Side-chain changes in a minibinder against a core-binding domain

The target is a core-binding (CB) domain-containing protein from Kiritimatiellales.

Target sequence: MAKEHVKRKMSGKEQVFWGKYAEKLAKYGVSGRNAEWHVRRAQEFVYGLDGLKLNAVSSAYLDSYLDVLGRTPGFKVWQLRQVIYALRILFLEMTELDWPAAYDWKKGSGRLIRHFGIQLPWQAVF

Starting binder sequence: MSDDLTPEERRIKRSMRRGIELMRKVMSRIPPDATDEEAMAIWDAIIDELPDRYRSAFDDFEDDDD

All structures and binding outcomes here are computer predictions, judged by how a model scores the interface, and none is measured.

1. The first trial makes E8A in the binder's first helix and E62D in a loop. The starting design has no reliable placement on the target, so neither glutamate has assignable contacts. Predicted binding is about the same. The variant is equally hard to place, and the starting design remains the best design so far.

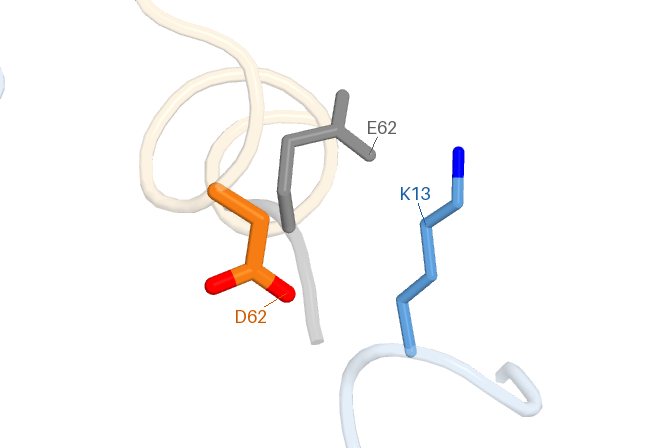
E62D near target K13, with the old side chain in gray, the new one in orange and the target in blue. The close-ups each come from a single predicted structure, whose polar contacts are dashed; only those that persist from model to model count as bonds in the text.

2. G19A in the first helix is paired with M40F in the second, again at positions without defined contacts. The pair is predicted to improve binding and is carried forward. Binder A19 rests against target G48 and Y65, while F40 lies against target E36, W37 and R40. Alanine may steady the helix, and phenylalanine offers a broad nonpolar face to the tryptophan, but their contributions cannot be separated.

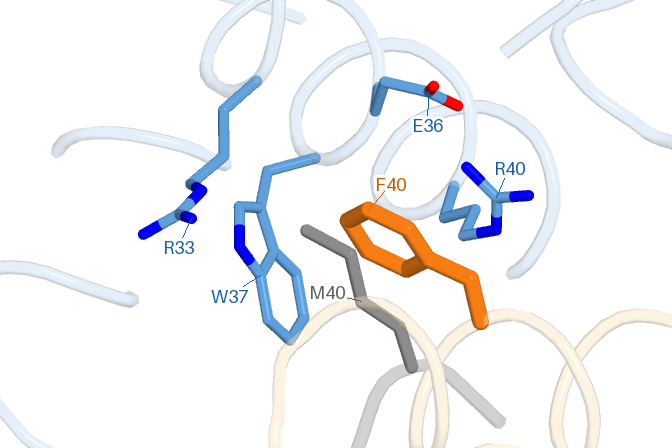
M40F beside target R33, E36, W37 and R40.

3. L22N replaces a leucine lying against target E44 and Y47, and D36R replaces an aspartate that forms a salt bridge with target R33 and a hydrogen bond to W37. The prediction hardly moves, and neither mutation is kept. Binder N22 has no stable partner, while R36 still touches target R33 and W37 but brings positive charges together. New contacts elsewhere, including a salt bridge from binder K13 to target D67, may offset these costs.

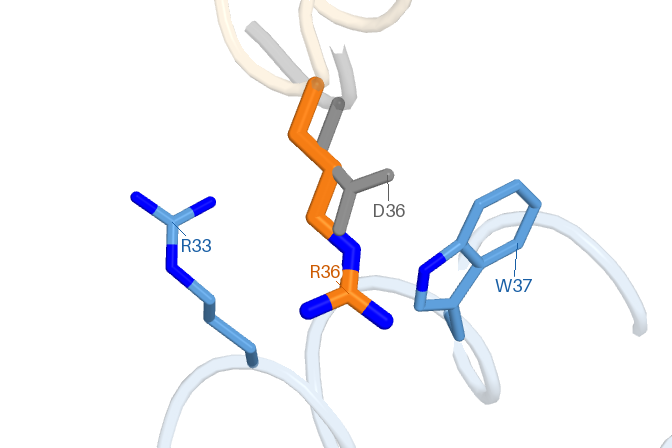
D36R beside target R33 and W37.

4. L22Y enlarges the residue touching target E44 and Y47, while F40L shrinks the one touching target E36, W37 and R40. Predicted binding is weaker, and the pair is dropped. The model cannot place this variant reliably, so no contacts show whether crowding by tyrosine, loss of the phenylalanine ring or their combination is responsible.

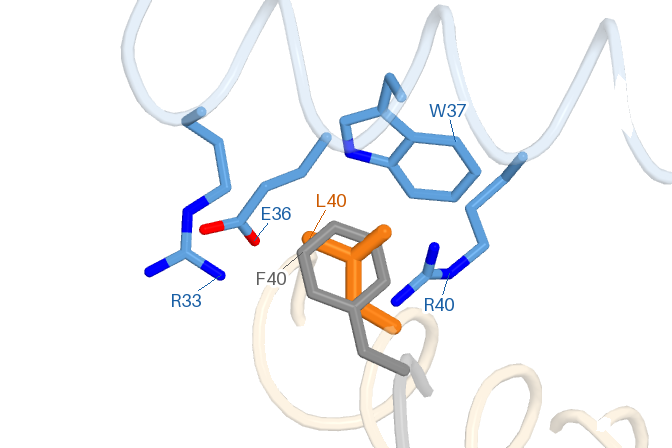
F40L with target R33, E36, W37 and R40.

5. This trial combines F40I, R53Y, F58H and E62R. Beforehand, binder F40 covers the patch around target W37, R53 pairs with target D50, F58 nestles among target E14, F17, W18, V46 and Y47, and E62 lies near the like-charged target E96. The variant comes out behind in the prediction and is discarded. Its position on the target is uncertain. A more polar histidine may suit the largely hydrophobic site of F58 poorly, although no mutation is isolated.

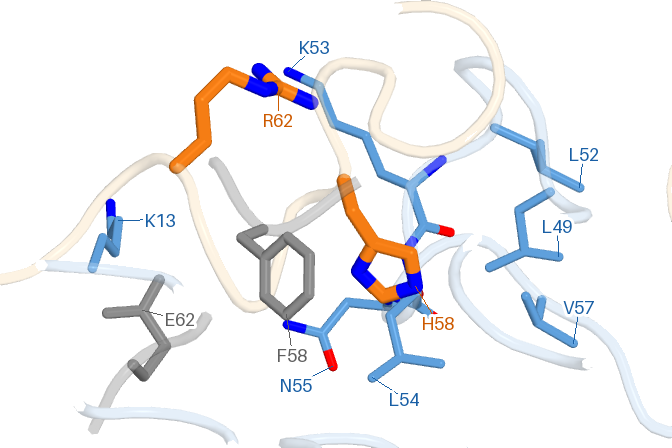
F58H and E62R, with target residues including K13, L49, L52 and K53.

6. D48I alters a second-helix residue touching target R8 and K9, and D63N neutralizes a loop residue salt-bridged to target K20. Together they are predicted to be harmless but bring no gain, so neither is retained. Binder I48 touches only target R8, and N63 has no lasting contact, suggesting that the loop's salt bridge contributes little.

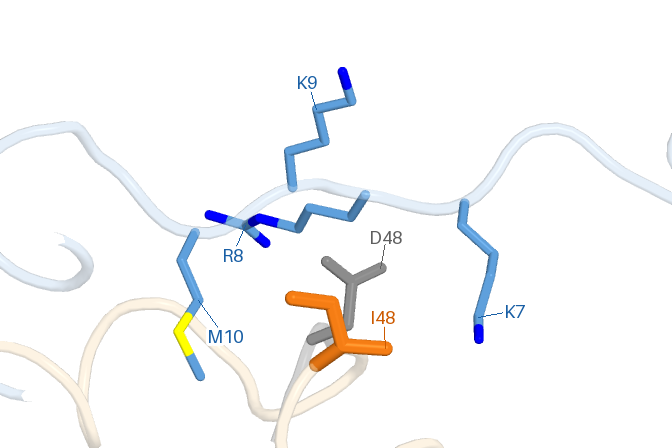
D48I near target K7, R8, K9 and M10.

7. P51R replaces a second-helix proline that makes no consistent contact with the target. Predicted binding is stronger, and this becomes the best design so far. Binder R51 reaches target M10 and forms a salt bridge with target E14, though some contacts disappear, including the bridge from binder R53 to target D50. The long side chain probably helps by reaching surface that proline cannot, and removing proline may also ease the helical backbone.

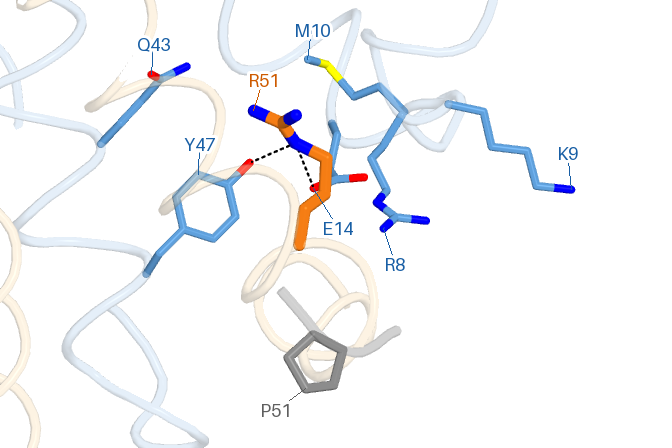
P51R with target residues including R8, M10, E14 and Y47.

8. Two loop mutations come together: Y54F, at a residue touching target D50, and F58S, at the ring lodged among target E14, F17, W18, V46 and Y47. They are predicted to impair binding and are set aside. Binder F54 keeps target D50 and adds Y47, but S58 makes no stable contact, and binder F61 leaves target V16. The likelier cause is that a small, polar serine cannot fill the hydrophobic site.

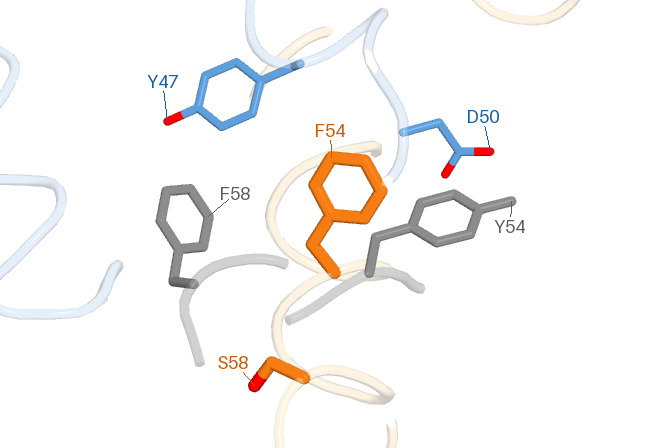
F58S and Y54F with target Y47 and D50.

9. S15Y, R18P, D44E and F58L are introduced together. Binder S15 hydrogen-bonds to target Y61 and the L49 backbone, R18 and D44 form salt bridges with target D50 and R40 respectively, and F58 occupies the site around target F17. The variant is far inferior by the score and is rejected. No dependable complex remains to explain why. Proline may disrupt the first helix and tyrosine may be too large for the serine's place, but any of the mutations could contribute.

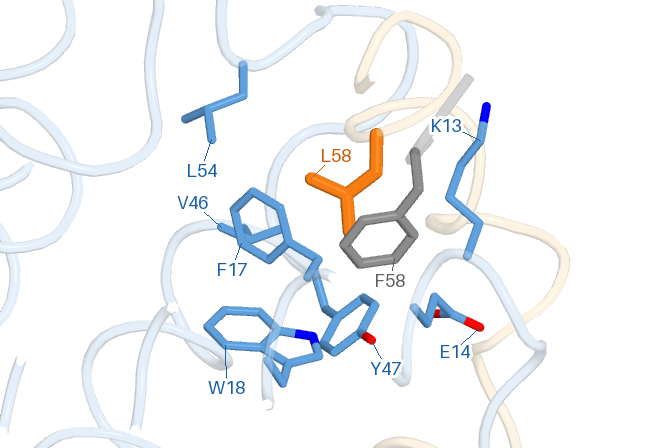
F58L among target residues including E14, F17, W18, V46 and Y47.

10. M23F changes a first-helix methionine resting on target E44, L69 and T72. The mutation is predicted to be helpful and is kept. Binder F23 preserves those contacts and also reaches target F75, suggesting that an aromatic ring covers this largely nonpolar patch more fully. Along the same helix, binder S15 settles against target Y61, and A19 gains a backbone-to-backbone hydrogen bond with target G48.

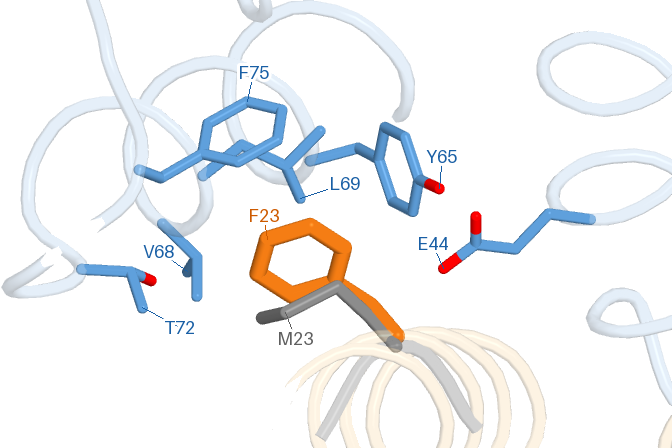
M23F among target residues including E44, L69, T72 and F75.

11. The mutations here are D3E, R18S, F40N and W43S. Binder D3 has no regular partner, R18 pairs with target D50, and F40 touches target R33, E36, W37 and R40. Binder W43 lies across target W37, R40, R41 and E44. Predicted binding is much weaker, and the set is abandoned. Binder E3 stays unengaged, and S18 trades the salt bridge for a hydrogen bond to the target G48 backbone. N40 retains only target W37 and R40, S43 merely hydrogen-bonds to target E44, and binder D36 loses target R33. Stripping nonpolar bulk from around target W37 is the most plausible cause.

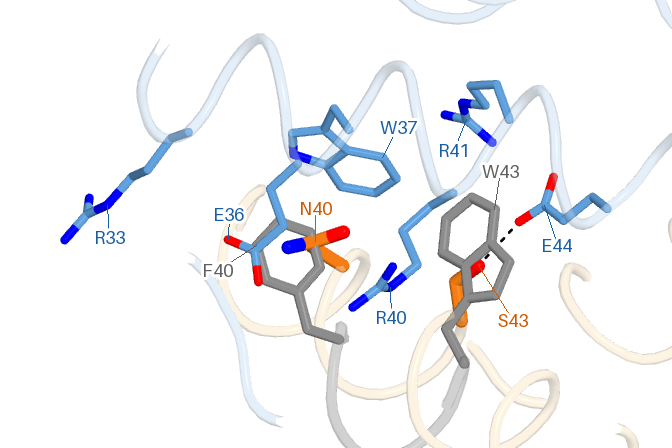
F40N and W43S with target R33, E36, W37, R40, R41 and E44.

12. W43M replaces the same tryptophan, which also hydrogen-bonds to the target R40 backbone, and D48A shortens an aspartate that only grazes target H5 through R8. This variant comes out ahead in the prediction, and both mutations are adopted. Binder M43 touches just target W37 and R40, A48 has no persistent contact, and binder F23 loses target E44. These reduced contacts do not explain the gain. A flexible nonpolar residue at 43 may fit more easily, or alanine may favor the helix.

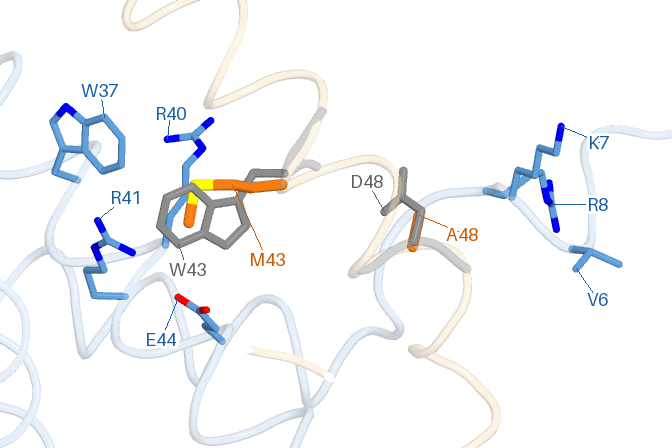
W43M and D48A with target residues including K7, R8, W37 and R40.

13. In the first helix, I20V trims a residue touching target Y65 and V68, and R24L replaces one that brushes target V68. The result is about level with the best design so far, which stays in place. Binder V20 keeps only target V68, and L24 skims target T72, so both positions appear to tolerate some change.

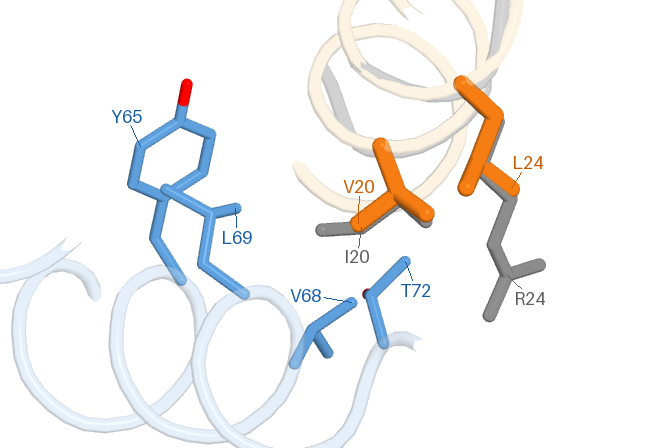
I20V and R24L near target Y65, V68, L69 and T72.

14. This trial joins M16L, R18S, R24L and L50F. Binder M16 lies against target Y61, S64 and Y65, R18 pairs with target D50, and R24 and L50 lightly touch target V68 and Y47 respectively. The combination is superior by the score and is carried forward whole. Binder L16 keeps its neighbors and adds a hydrogen bond from its backbone to target Y61, S18 bonds to the target G48 backbone, and L24 and F50 remain peripheral. Binder M43 and I47 gain target E44, while R51 gains target Y47 but loses its salt bridge to E14. Better seating of the helices may outweigh the lost charge pairs, though no single mutation can be credited.

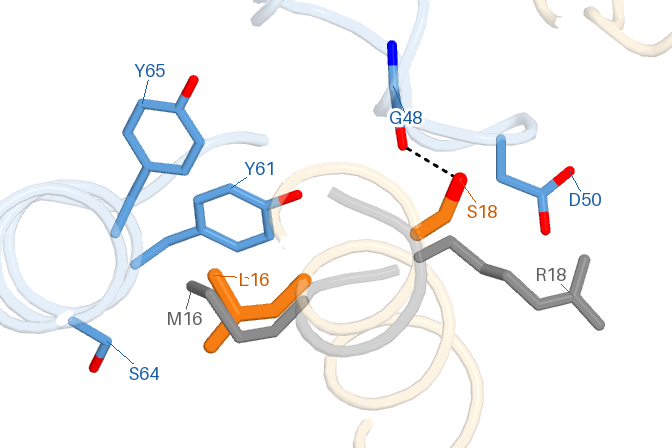
M16L and R18S with target G48, D50, Y61, S64 and Y65.

15. E62D shortens a loop glutamate in glancing contact with target K13. Predicted binding is essentially unchanged, and the glutamate stays. Binder D62 has no stable partner and F61 slips off target K20, suggesting that this edge of the interface matters little.

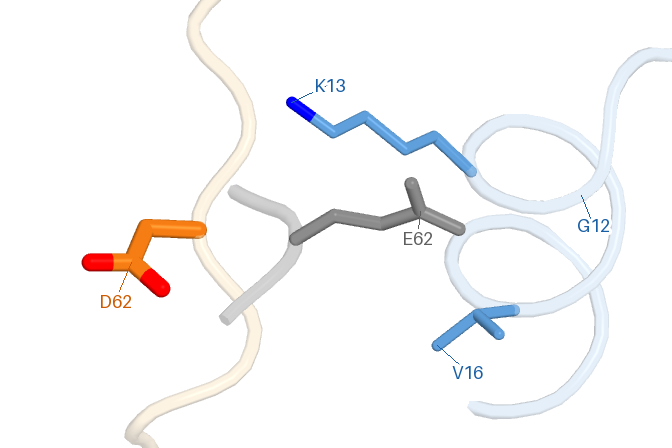
E62D near target G12, K13 and V16.

16. F40L is now made alone, replacing the ring that covers target R33, E36, W37 and R40. It is predicted to be harmless, though it is not adopted. Binder L40 touches the same residues, and F23 regains target E44. Nonpolar bulk therefore seems sufficient without aromaticity. This points toward L22Y as the liability in trial 4, although the surrounding design has since changed.

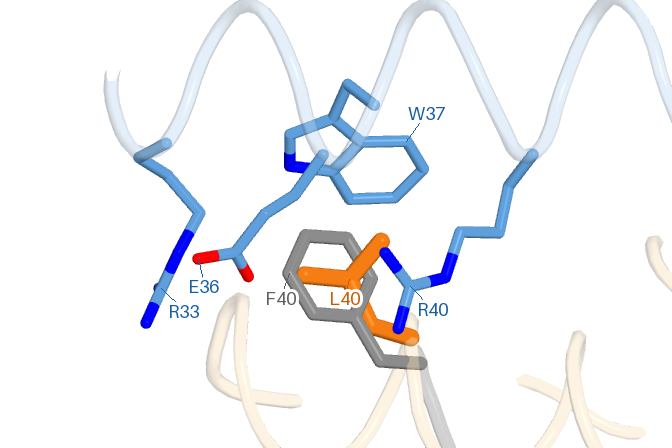
F40L beside target R33, E36, W37 and R40.

17. E62Q removes the charge from the loop residue that skims target K13. The variant neither gains nor loses appreciably in the prediction and is not kept. Binder Q62 makes no sustained contact, consistent with a position where charge is unimportant.

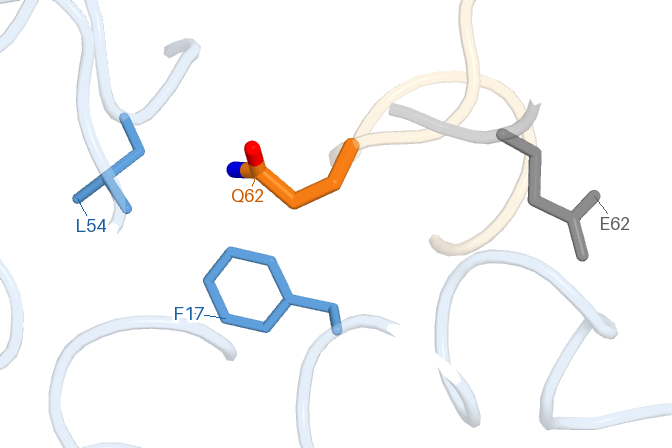
E62Q with target F17 and L54.

18. A45L enlarges a second-helix residue that scarcely reaches target K7. Predicted binding stays about the same, so alanine is retained. Binder L45 finds no lasting partner, which probably makes its extra bulk idle. Binder F61 loses target V16 and K20 at no evident cost.

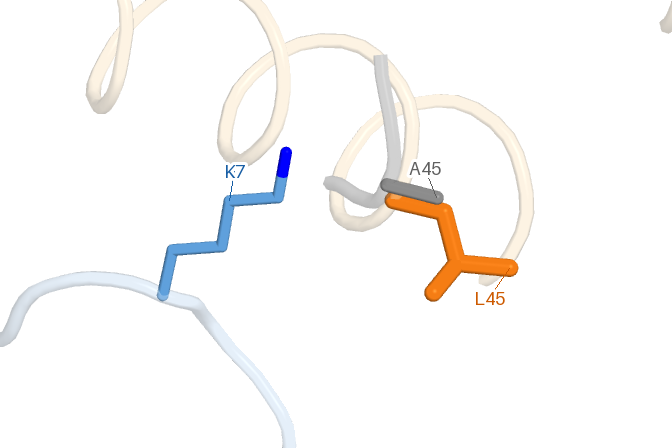
A45L near target K7.

The best design overall is that of trial 14, which carries M16L, R18S, G19A, M23F, R24L, M40F, W43M, D48A, L50F and P51R. Its predicted binding is far stronger than that of the starting design, and its interface is modelled with confidence.

Final binder sequence: MSDDLTPEERRIKRSLRSAIELFLKVMSRIPPDATDEEAFAIMDAIIAEFRDRYRSAFDDFEDDDD

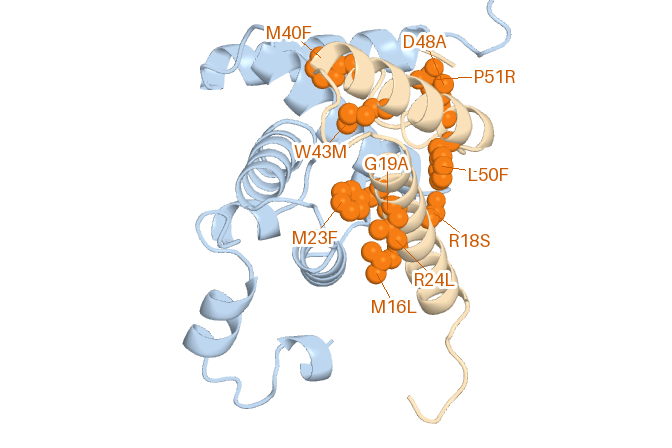
The final complex, with the target in pale blue, the binder in pale orange and side chains that differ from the start as orange spheres.

The predictions favor a binder that covers several nonpolar patches on this target. On the first helix, phenylalanine at 23 suits target L69, T72 and F75, and leucine at 16 lies against target Y61 and Y65. Small residues at binder positions 15, 18 and 19 appear to allow close hydrogen bonding to the target backbone at G48 and L49. On the second helix, positions 40 and 43 are best served by sizeable nonpolar side chains over target W37 and R40, with phenylalanine or leucine at 40 and methionine at 43. Acidic binder residues border this patch, D36 and E37 pairing with target R33 and D44 with target R40. Arginine is favored over proline at binder position 51, where it reaches target R8, M10 and Y47. In the loop, binder F58 fills the site formed by target F17, V46 and Y47.

The changes to avoid are small polar residues at both 40 and 43, replacement of binder F58, proline within the first helix, and tyrosine at 15 or 22. Each is predicted to be harmful in combination with other mutations, so individual blame remains an inference. Binder positions 45, 62 and 63 appear tolerant, and the substitutions tried there offer no predicted gain.